A surface that mixes charged and polar groups with exposed hydrophobic side chains poses a chemical problem: a binder must cover the greasy parts while replacing the hydrogen bonds that polar groups give up when water leaves. The target here, a Cro/CI family transcriptional regulator, presents such a surface.

Target sequence: MNEPITKAMAKKALGFSQDTQLASFFGTSKQAVGRWPEDDPLPDGRQWQARALRPDLFGDSRQLPANDEPATGAAA

Starting design, a helical minibinder of 94 residues: SEEEAEKLLKKVKKEAKKVIKHVPKKIKKLIKKYPRLLAKNPRYFMKLMRIILREKRKLERAIDKGKSEEEIEEKKMDLKSLLKAFIIILKRNQ

Predicted starting complex, target first:
């Protein structure tokens, strides 16, 4: 679950075939979604949004390994 | 150590309160209505708040620079959609 979420990955996980479906999921325009490359990571906020809305599909953002570094204990 | 973890938690909560002072009134109301995420997981709360504030600043800059109405509306949609997700997370952690 530490892997970046690409547009293609999000479509596959949600069962979508069209950018318009993905735009409805994110609450943005199809033009904005259309500008995202299929195989590149989504914008950071959209990856987070996907994990927040569907942790069952994308993994819970609170549990991401990138946040597992001893930052909580780093003040130690 | 429990002392070091507690000190870090206090620092993060203090930073969160500073950030909350500068958010719009509607967001302040949401945070007060659903306080448990900030109390229990202030680091995660801060991550969410910084994302929201970044998108708000993008909208403000677009307005200040006189961007097209279409571009401004798109940024309003972006901010609104992330706020809706933020509300879901706030409620989920009660």
């Amino acid at each position: 679950m530490n892997e970046p979420i690409t547009k293609a990955m999000a479509k596959k996980a949600l069962g979508f075939s069209q950018d318009t479906q993905l735009a409805s999921f994110f609450g943005t325009s199809k033009q904005a979604v259309g500008r995202w490359p299929e195989d590149d990571p989504l914008p950071d906020g959209r990856q987070w949004q996907a994990r927040a809305l569907r942790p069952d599909l994308f993994g819970d953002s609170r549990q991401l390994p990138a946040n597992d570094e001893p930052a909580t204990g780093a003040a130690a | 150590s429990e002392e070091e973890a507690e000190k870090l938690l206090k620092k993060v909560k203090k930073e969160a309160k500073k950030v909350i002072k500068h958010v719009p009134k509607k967001i302040k109301k949401l945070i007060k209505k659903y306080p448990r995420l900030l109390a229990k997981n202030p680091r995660y709360f801060m991550k969410l708040m910084r994302i929201i504030l970044r998108e708000k600043r993008k909208l403000e800059r677009a307005i200040d620079k006189g961007k097209s109405e279409e571009e401004i509306e798109e940024k309003k949609m972006d901010l609104k959609s992330l706020l809706k997700a933020f509300i879901i997370i706030l409620k989920r952690n009660q």

All structures and binding effects here are computed predictions, not laboratory measurements. Each candidate mutates the working design, the best binder so far, and is compared with it. Residues belong to the binder unless marked as the target's.

Could Val12Ala boost affinity for the target?

Result: No, predicted binding stays about level. Neither side chain at this helix 1 position keeps contact with the target, and Val12 stays.

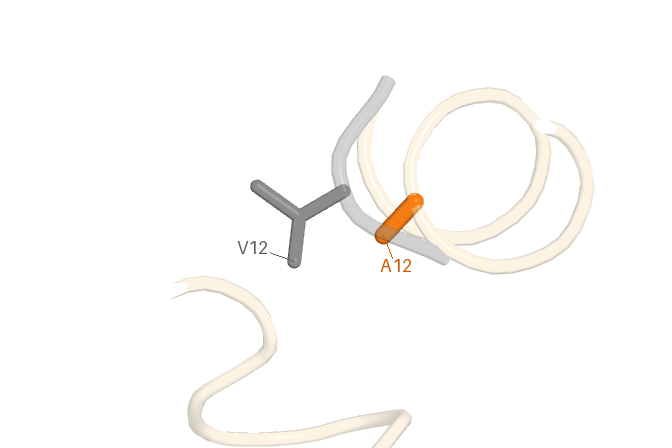
Val12Ala, with the old side chain gray and the new orange; target residues, blue in close-ups, are too distant to appear. Each close-up shows one of several predicted models, with close polar atoms joined by dashes; only those that persist from model to model count as bonds in the text.

Is it true that the Arg92Phe candidate and the working design bind about equally?

Result: False; predicted binding is far worse. Arg92, on helix 4, hydrogen-bonds to the backbone of target Ala52. Phenylalanine offers neither a donor nor a charge, and the candidate has no reliable placement on the target.

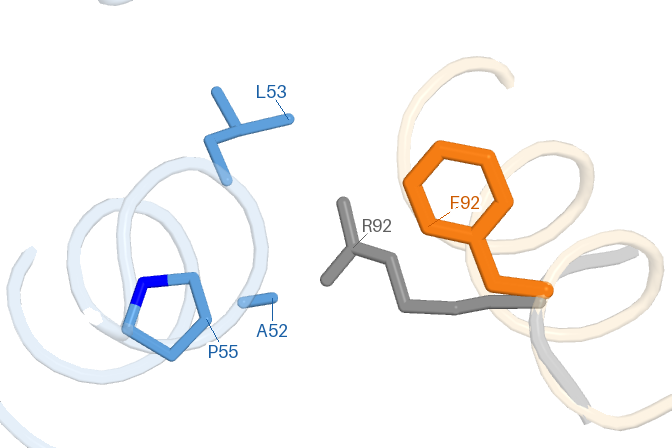
Arg92Phe, overlaid on the earlier pose, with target Ala52, Leu53 and Pro55.

Is Tyr44His with Ile51Val likely to gain or lose affinity?

Result: It is predicted to lose affinity. On helix 3, Tyr44 hydrogen-bonds to target Ser61, while Ile51 rests against target Gly45 and Trp48. Smaller side chains may cover these residues less well, but the new binding arrangement is uncertain and neither mutation is isolated.

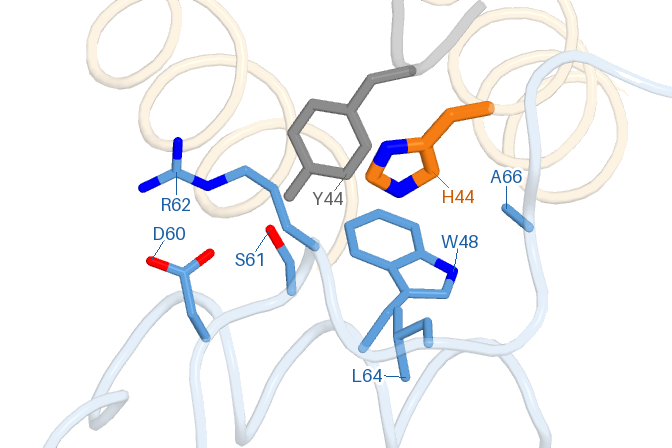
Tyr44His near target Trp48, Ser61 and Arg62.

True or false: does Leu82Tyr make the binder hold less tightly?

Result: False; it is predicted to bind more tightly. Leu82, on helix 4, touches target Gly45 and Gln49. Tyrosine lies against target Gly45, Arg46 and Trp48 and hydrogen-bonds to that arginine. A ring with a polar tip plausibly suits this mixed patch. This candidate becomes the working design.

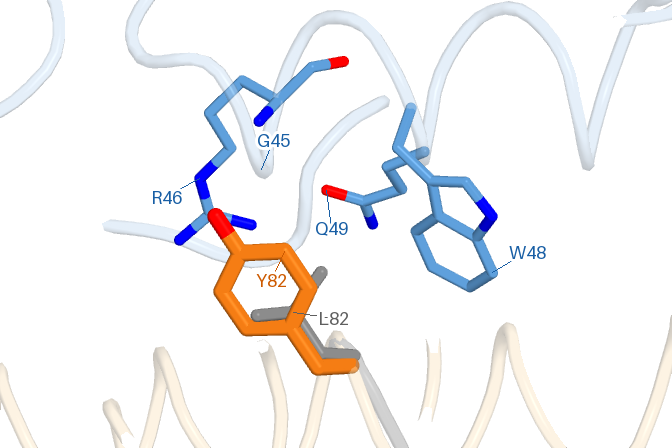
Leu82Tyr with target Gly45, Arg46, Trp48 and Gln49.

How does Arg54Lys with Asn93Asp compare with the working design?

Result: Modelled binding is about the same. Position 54, on helix 3, loses its salt bridge to target Asp44, while previously unengaged position 93 forms one with target Arg62. These effects may cancel. Neither mutation is kept.

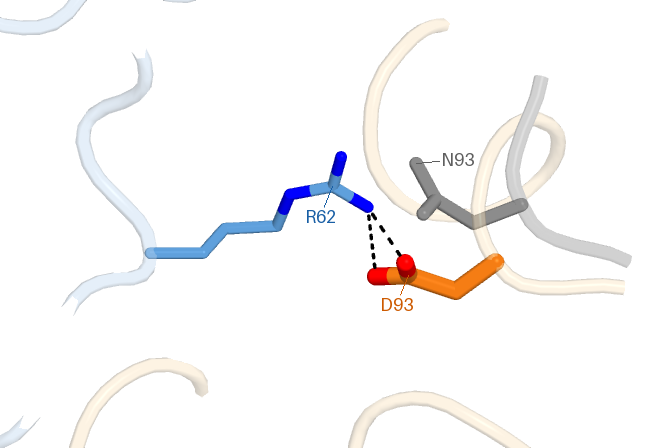
Asn93Asp beside target Arg62.

Could Arg43Lys strengthen binding?

Result: No, it is expected to reduce binding. Neither residue at this helix 3 position steadily touches the target, yet the binder shifts. Tyr44 leaves target Ser61 and Arg62, and Tyr82 leaves target Trp48. New contacts from Met77 to target Ser29 and from Arg92 to the backbone of target Leu53 apparently fail to compensate.

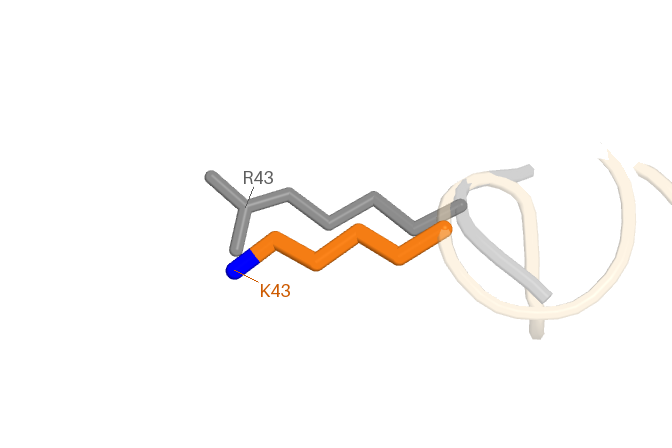
Arg43Lys, with the old binder overlaid on the new pose and no target residue in range.

Is it true that Lys47Gln leaves binding about equal?

Result: True, as modelled. Neither side chain on helix 3 holds a lasting target contact here, so the charge seems dispensable. Lys47 stays.

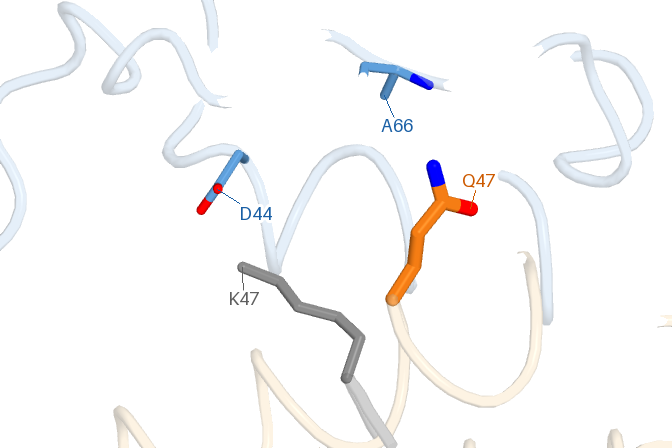
Lys47Gln with target Asp44 and Ala66.

Should Glu74Lys with Asn93Ser gain or lose affinity?

Result: A loss is predicted. Glu74, on helix 4, hydrogen-bonds to target Ser29 and forms a salt bridge with target Arg35; lysine merely grazes that serine. Position 93 has no stable contact either way, making the charge reversal the likelier cause, though it is not tested alone.

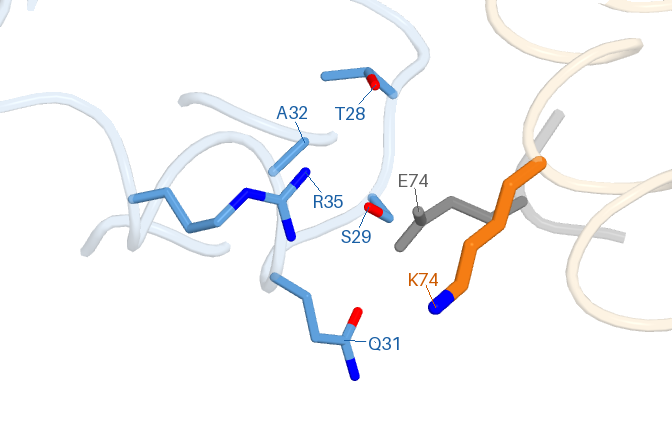
Glu74Lys near target Ser29, Ala32 and Arg35.

True or false: does the Arg54Gln candidate bind less tightly?

Result: True, predicted binding is weaker. Neutral glutamine gives up the salt bridge to target Asp44. This supports the inference that Asn93Asp offsets the same loss in the Arg54Lys candidate.

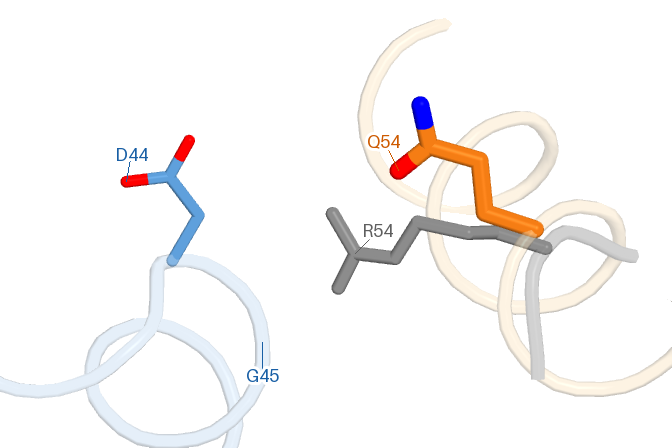
Arg54Gln with target Asp44 and Gly45.

How does a candidate carrying Tyr44Thr and Ala85Ile bind?

Result: Far more weakly than the working design, by prediction. Position 44 trades target Ser61 and Arg62 for target Trp48, while position 85, on helix 4, moves from that tryptophan to target Gln49, Ala52 and Leu53. Ile51, Ser81 and Tyr82 lose contacts with target Gly45, Phe26 and Trp48, respectively. The bulkier isoleucine may unseat the helix, although either mutation could contribute.

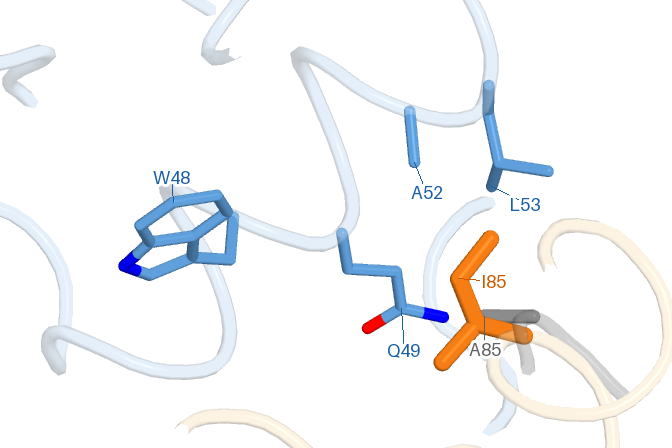
Ala85Ile among target Trp48, Gln49, Ala52 and Leu53.

Could Ser81Trp raise affinity?

Result: No, computed binding falls sharply. Ser81, on helix 4, nestles against target Gly27 and hydrogen-bonds to target Arg46 and the backbone of target Phe26. Tryptophan probably cannot fit this polar niche, and no dependable binding arrangement emerges.

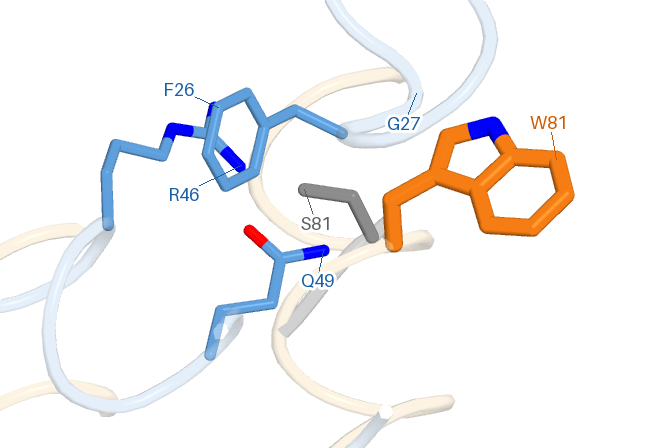
Ser81Trp, overlaid on the earlier pose, with target Phe26, Gly27 and Arg46.

Is it true that Phe45Tyr with Leu48Gly binds about as well as the working design?

Result: False; it is predicted to bind better. On helix 3, position 45 remains without steady contact, and glycine only brushes target Trp48, which leucine rests against. However, Lys47 and Phe86 now reach that tryptophan, and Ala85 reaches target Leu53. Removing bulk may let neighbours settle closer, but neither mutation can be credited alone. Both enter the working design.

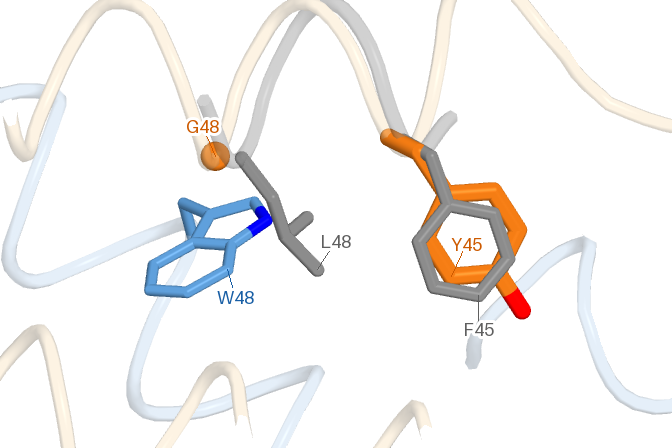
Leu48Gly and Phe45Tyr with target Trp48.

Is Ile89Val likely to gain or lose affinity?

Result: It is expected to lose affinity. Both side chains on helix 4 touch target Ala52, but Tyr82 loses contact with target Trp48. Isoleucine's extra carbon may help maintain the wider fit.

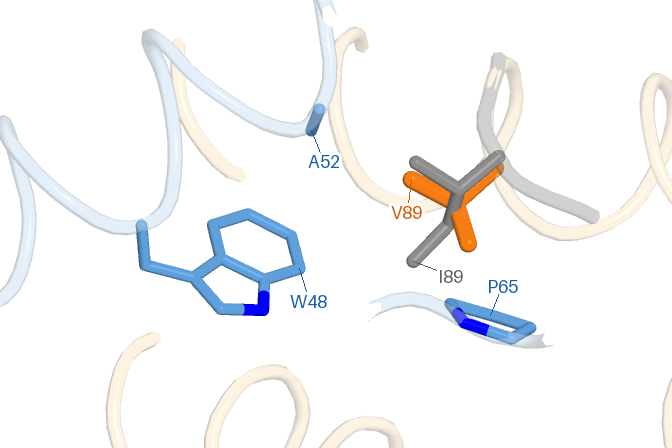
Ile89Val, with the old binder overlaid on the new pose, near target Trp48, Ala52 and Pro65.

True or false: does Lys47Tyr with Ser81Asp bind less tightly?

Result: True, and the predicted loss is large. The working design sets Lys47 against target Trp48 and Ser81 in its niche; the candidate cannot be placed with confidence. Aspartate might attract target Arg46, but it is larger and lacks serine's hydroxyl donor. Tyrosine may also interfere.

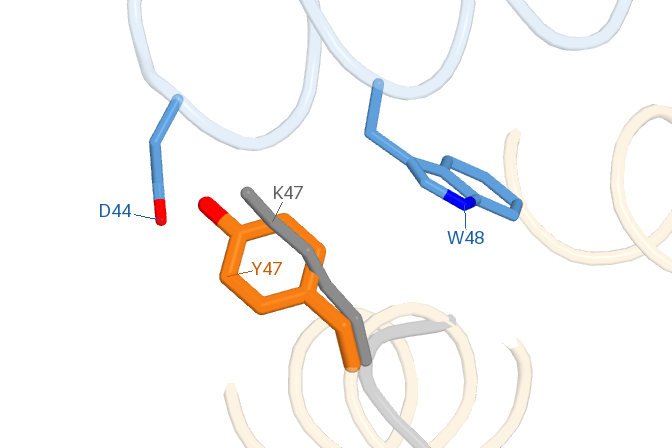
Lys47Tyr, overlaid on the earlier pose, with target Asp44 and Trp48.

How does Lys76Ile compare with the working design?

Result: It is predicted to bind more tightly. Neither residue at this helix 4 position engages the target, though Glu74 gains contact with target Ala32. The contacts do not clearly explain the improvement, which may be indirect. Lys76Ile joins the working design.

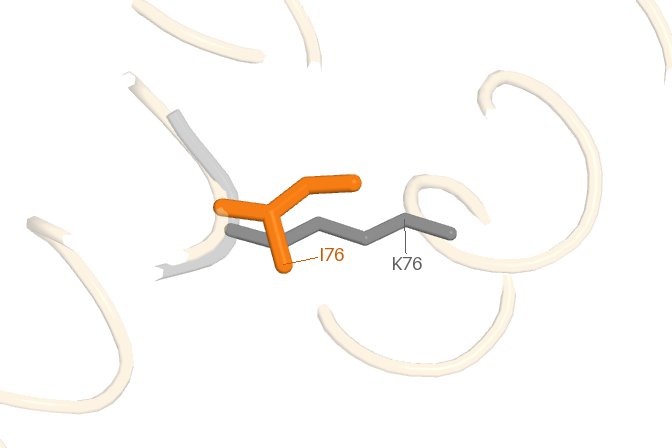
Lys76Ile, with no target residue near enough to draw.

Could Arg92Lys boost binding?

Result: No, modelled binding stays roughly level. Arginine now hydrogen-bonds to the backbones of target Ala52 and Leu53, whereas lysine just skims these and target Pro55. Lost hydrogen bonds alone therefore seem unlikely to explain the Arg92Phe outcome; flexibility or positive charge may matter more. Arg92 stays.

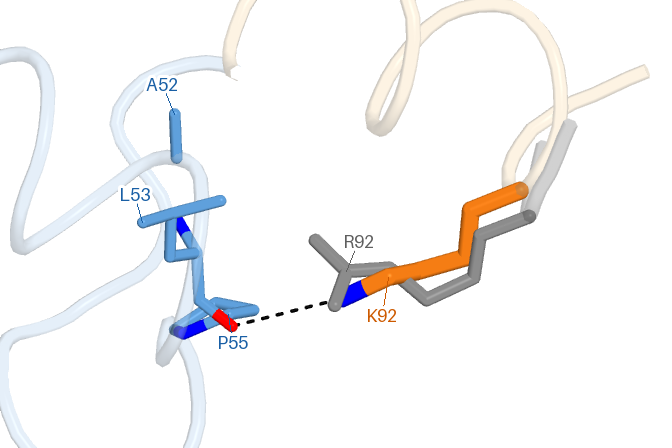
Arg92Lys with target Ala52, Leu53 and Pro55.

Is it true that Phe86Tyr and the working design bind about equally?

Result: True, by prediction. Either ring on helix 4 lies against target Trp48, and the hydroxyl appears to add little. Phe86 stays.

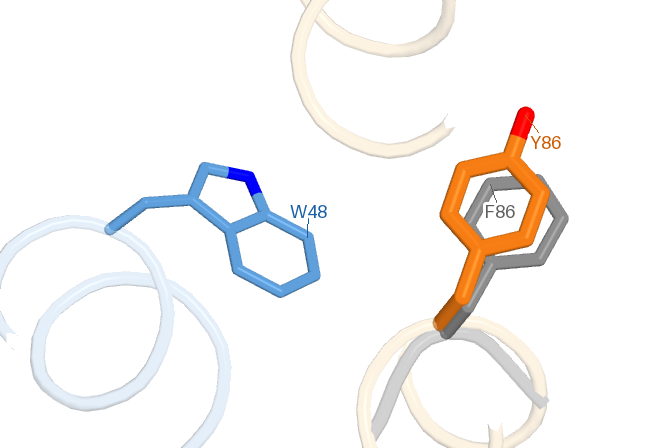
Phe86Tyr beside target Trp48.

Would Glu74Asn with Ser81Leu gain or lose affinity?

Result: A large loss is predicted. Asparagine lacks the charge that pairs Glu74 with target Arg35, and leucine cannot supply Ser81's side-chain hydrogen bonds. Either could matter, but there is no trustworthy model of the complex to inspect.

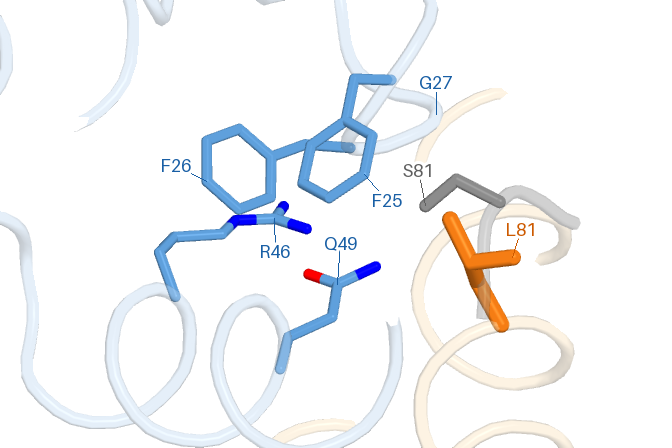
Ser81Leu near target Phe26, Gly27 and Arg46.

True or false: does Glu74Arg with Phe86Ser bind less tightly?

Result: True; computed binding is far weaker. Arginine replaces the salt bridge with a like charge near target Arg35, and serine scarcely reaches target Trp48. Tyr44 shifts from target Arg62 to that tryptophan, Ala85 leaves target Leu53, and Lys47 pairs with target Asp44. Repulsion and lost aromatic packing plausibly outweigh the new contacts.

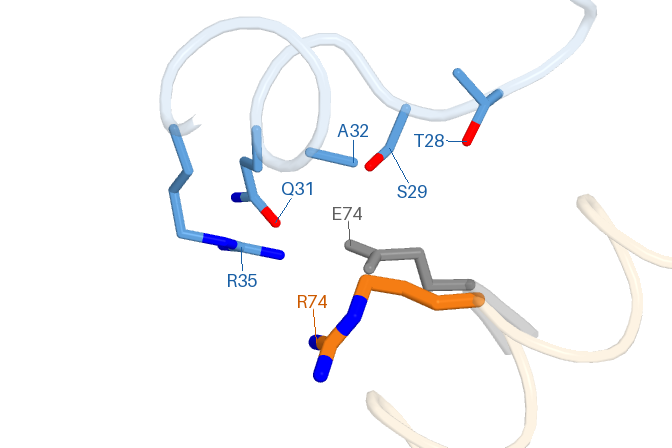
Glu74Arg near target Ser29, Ala32 and Arg35.

The best design carries Phe45Tyr, Leu48Gly, Lys76Ile and Leu82Tyr. It is predicted to bind far better than the starting design, with a confidently modelled interface.

Final sequence: SEEEAEKLLKKVKKEAKKVIKHVPKKIKKLIKKYPRLLAKNPRYYMKGMRIILREKRKLERAIDKGKSEEEIEEKIMDLKSYLKAFIIILKRNQ

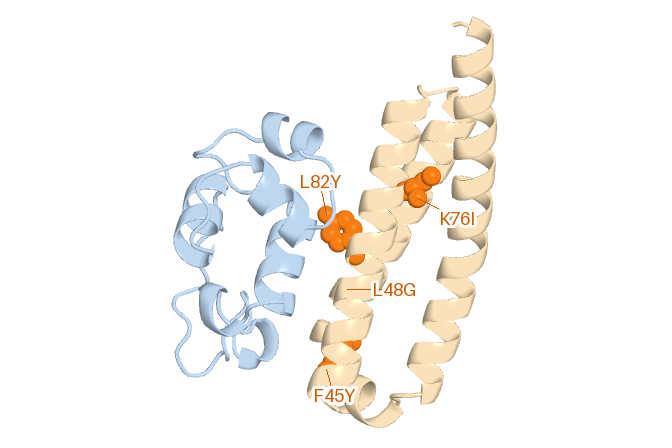
The final complex, with the target pale blue, the binder pale orange and mutated side chains as orange spheres.

The predictions favor an interface carried by helix 4 and supported by helix 3. Its polar part pairs acidic Glu74 and Asp78 (never varied) with target Arg35 and Arg46, respectively, and Arg54 with target Asp44. Position 81 favors small, hydrogen-bonding serine, and position 82 a tyrosine that both packs and bonds to target Arg46.

Around target Trp48, the favored arrangement combines Lys47, Ile51, small Ala85 and an aromatic ring at 86, with Gly48 and Tyr45 supported only as a pair. At the edges, Tyr44 covers target Ser61 and Arg62, position 89 prefers isoleucine to valine, and position 92 accepts either long, positive side chain.

The predictions argue against positive charge at 74, bulk at 81, glutamine at 54 and phenylalanine at 92. They also favor Arg43 and Ile76, so even positions without steady target contact deserve attention.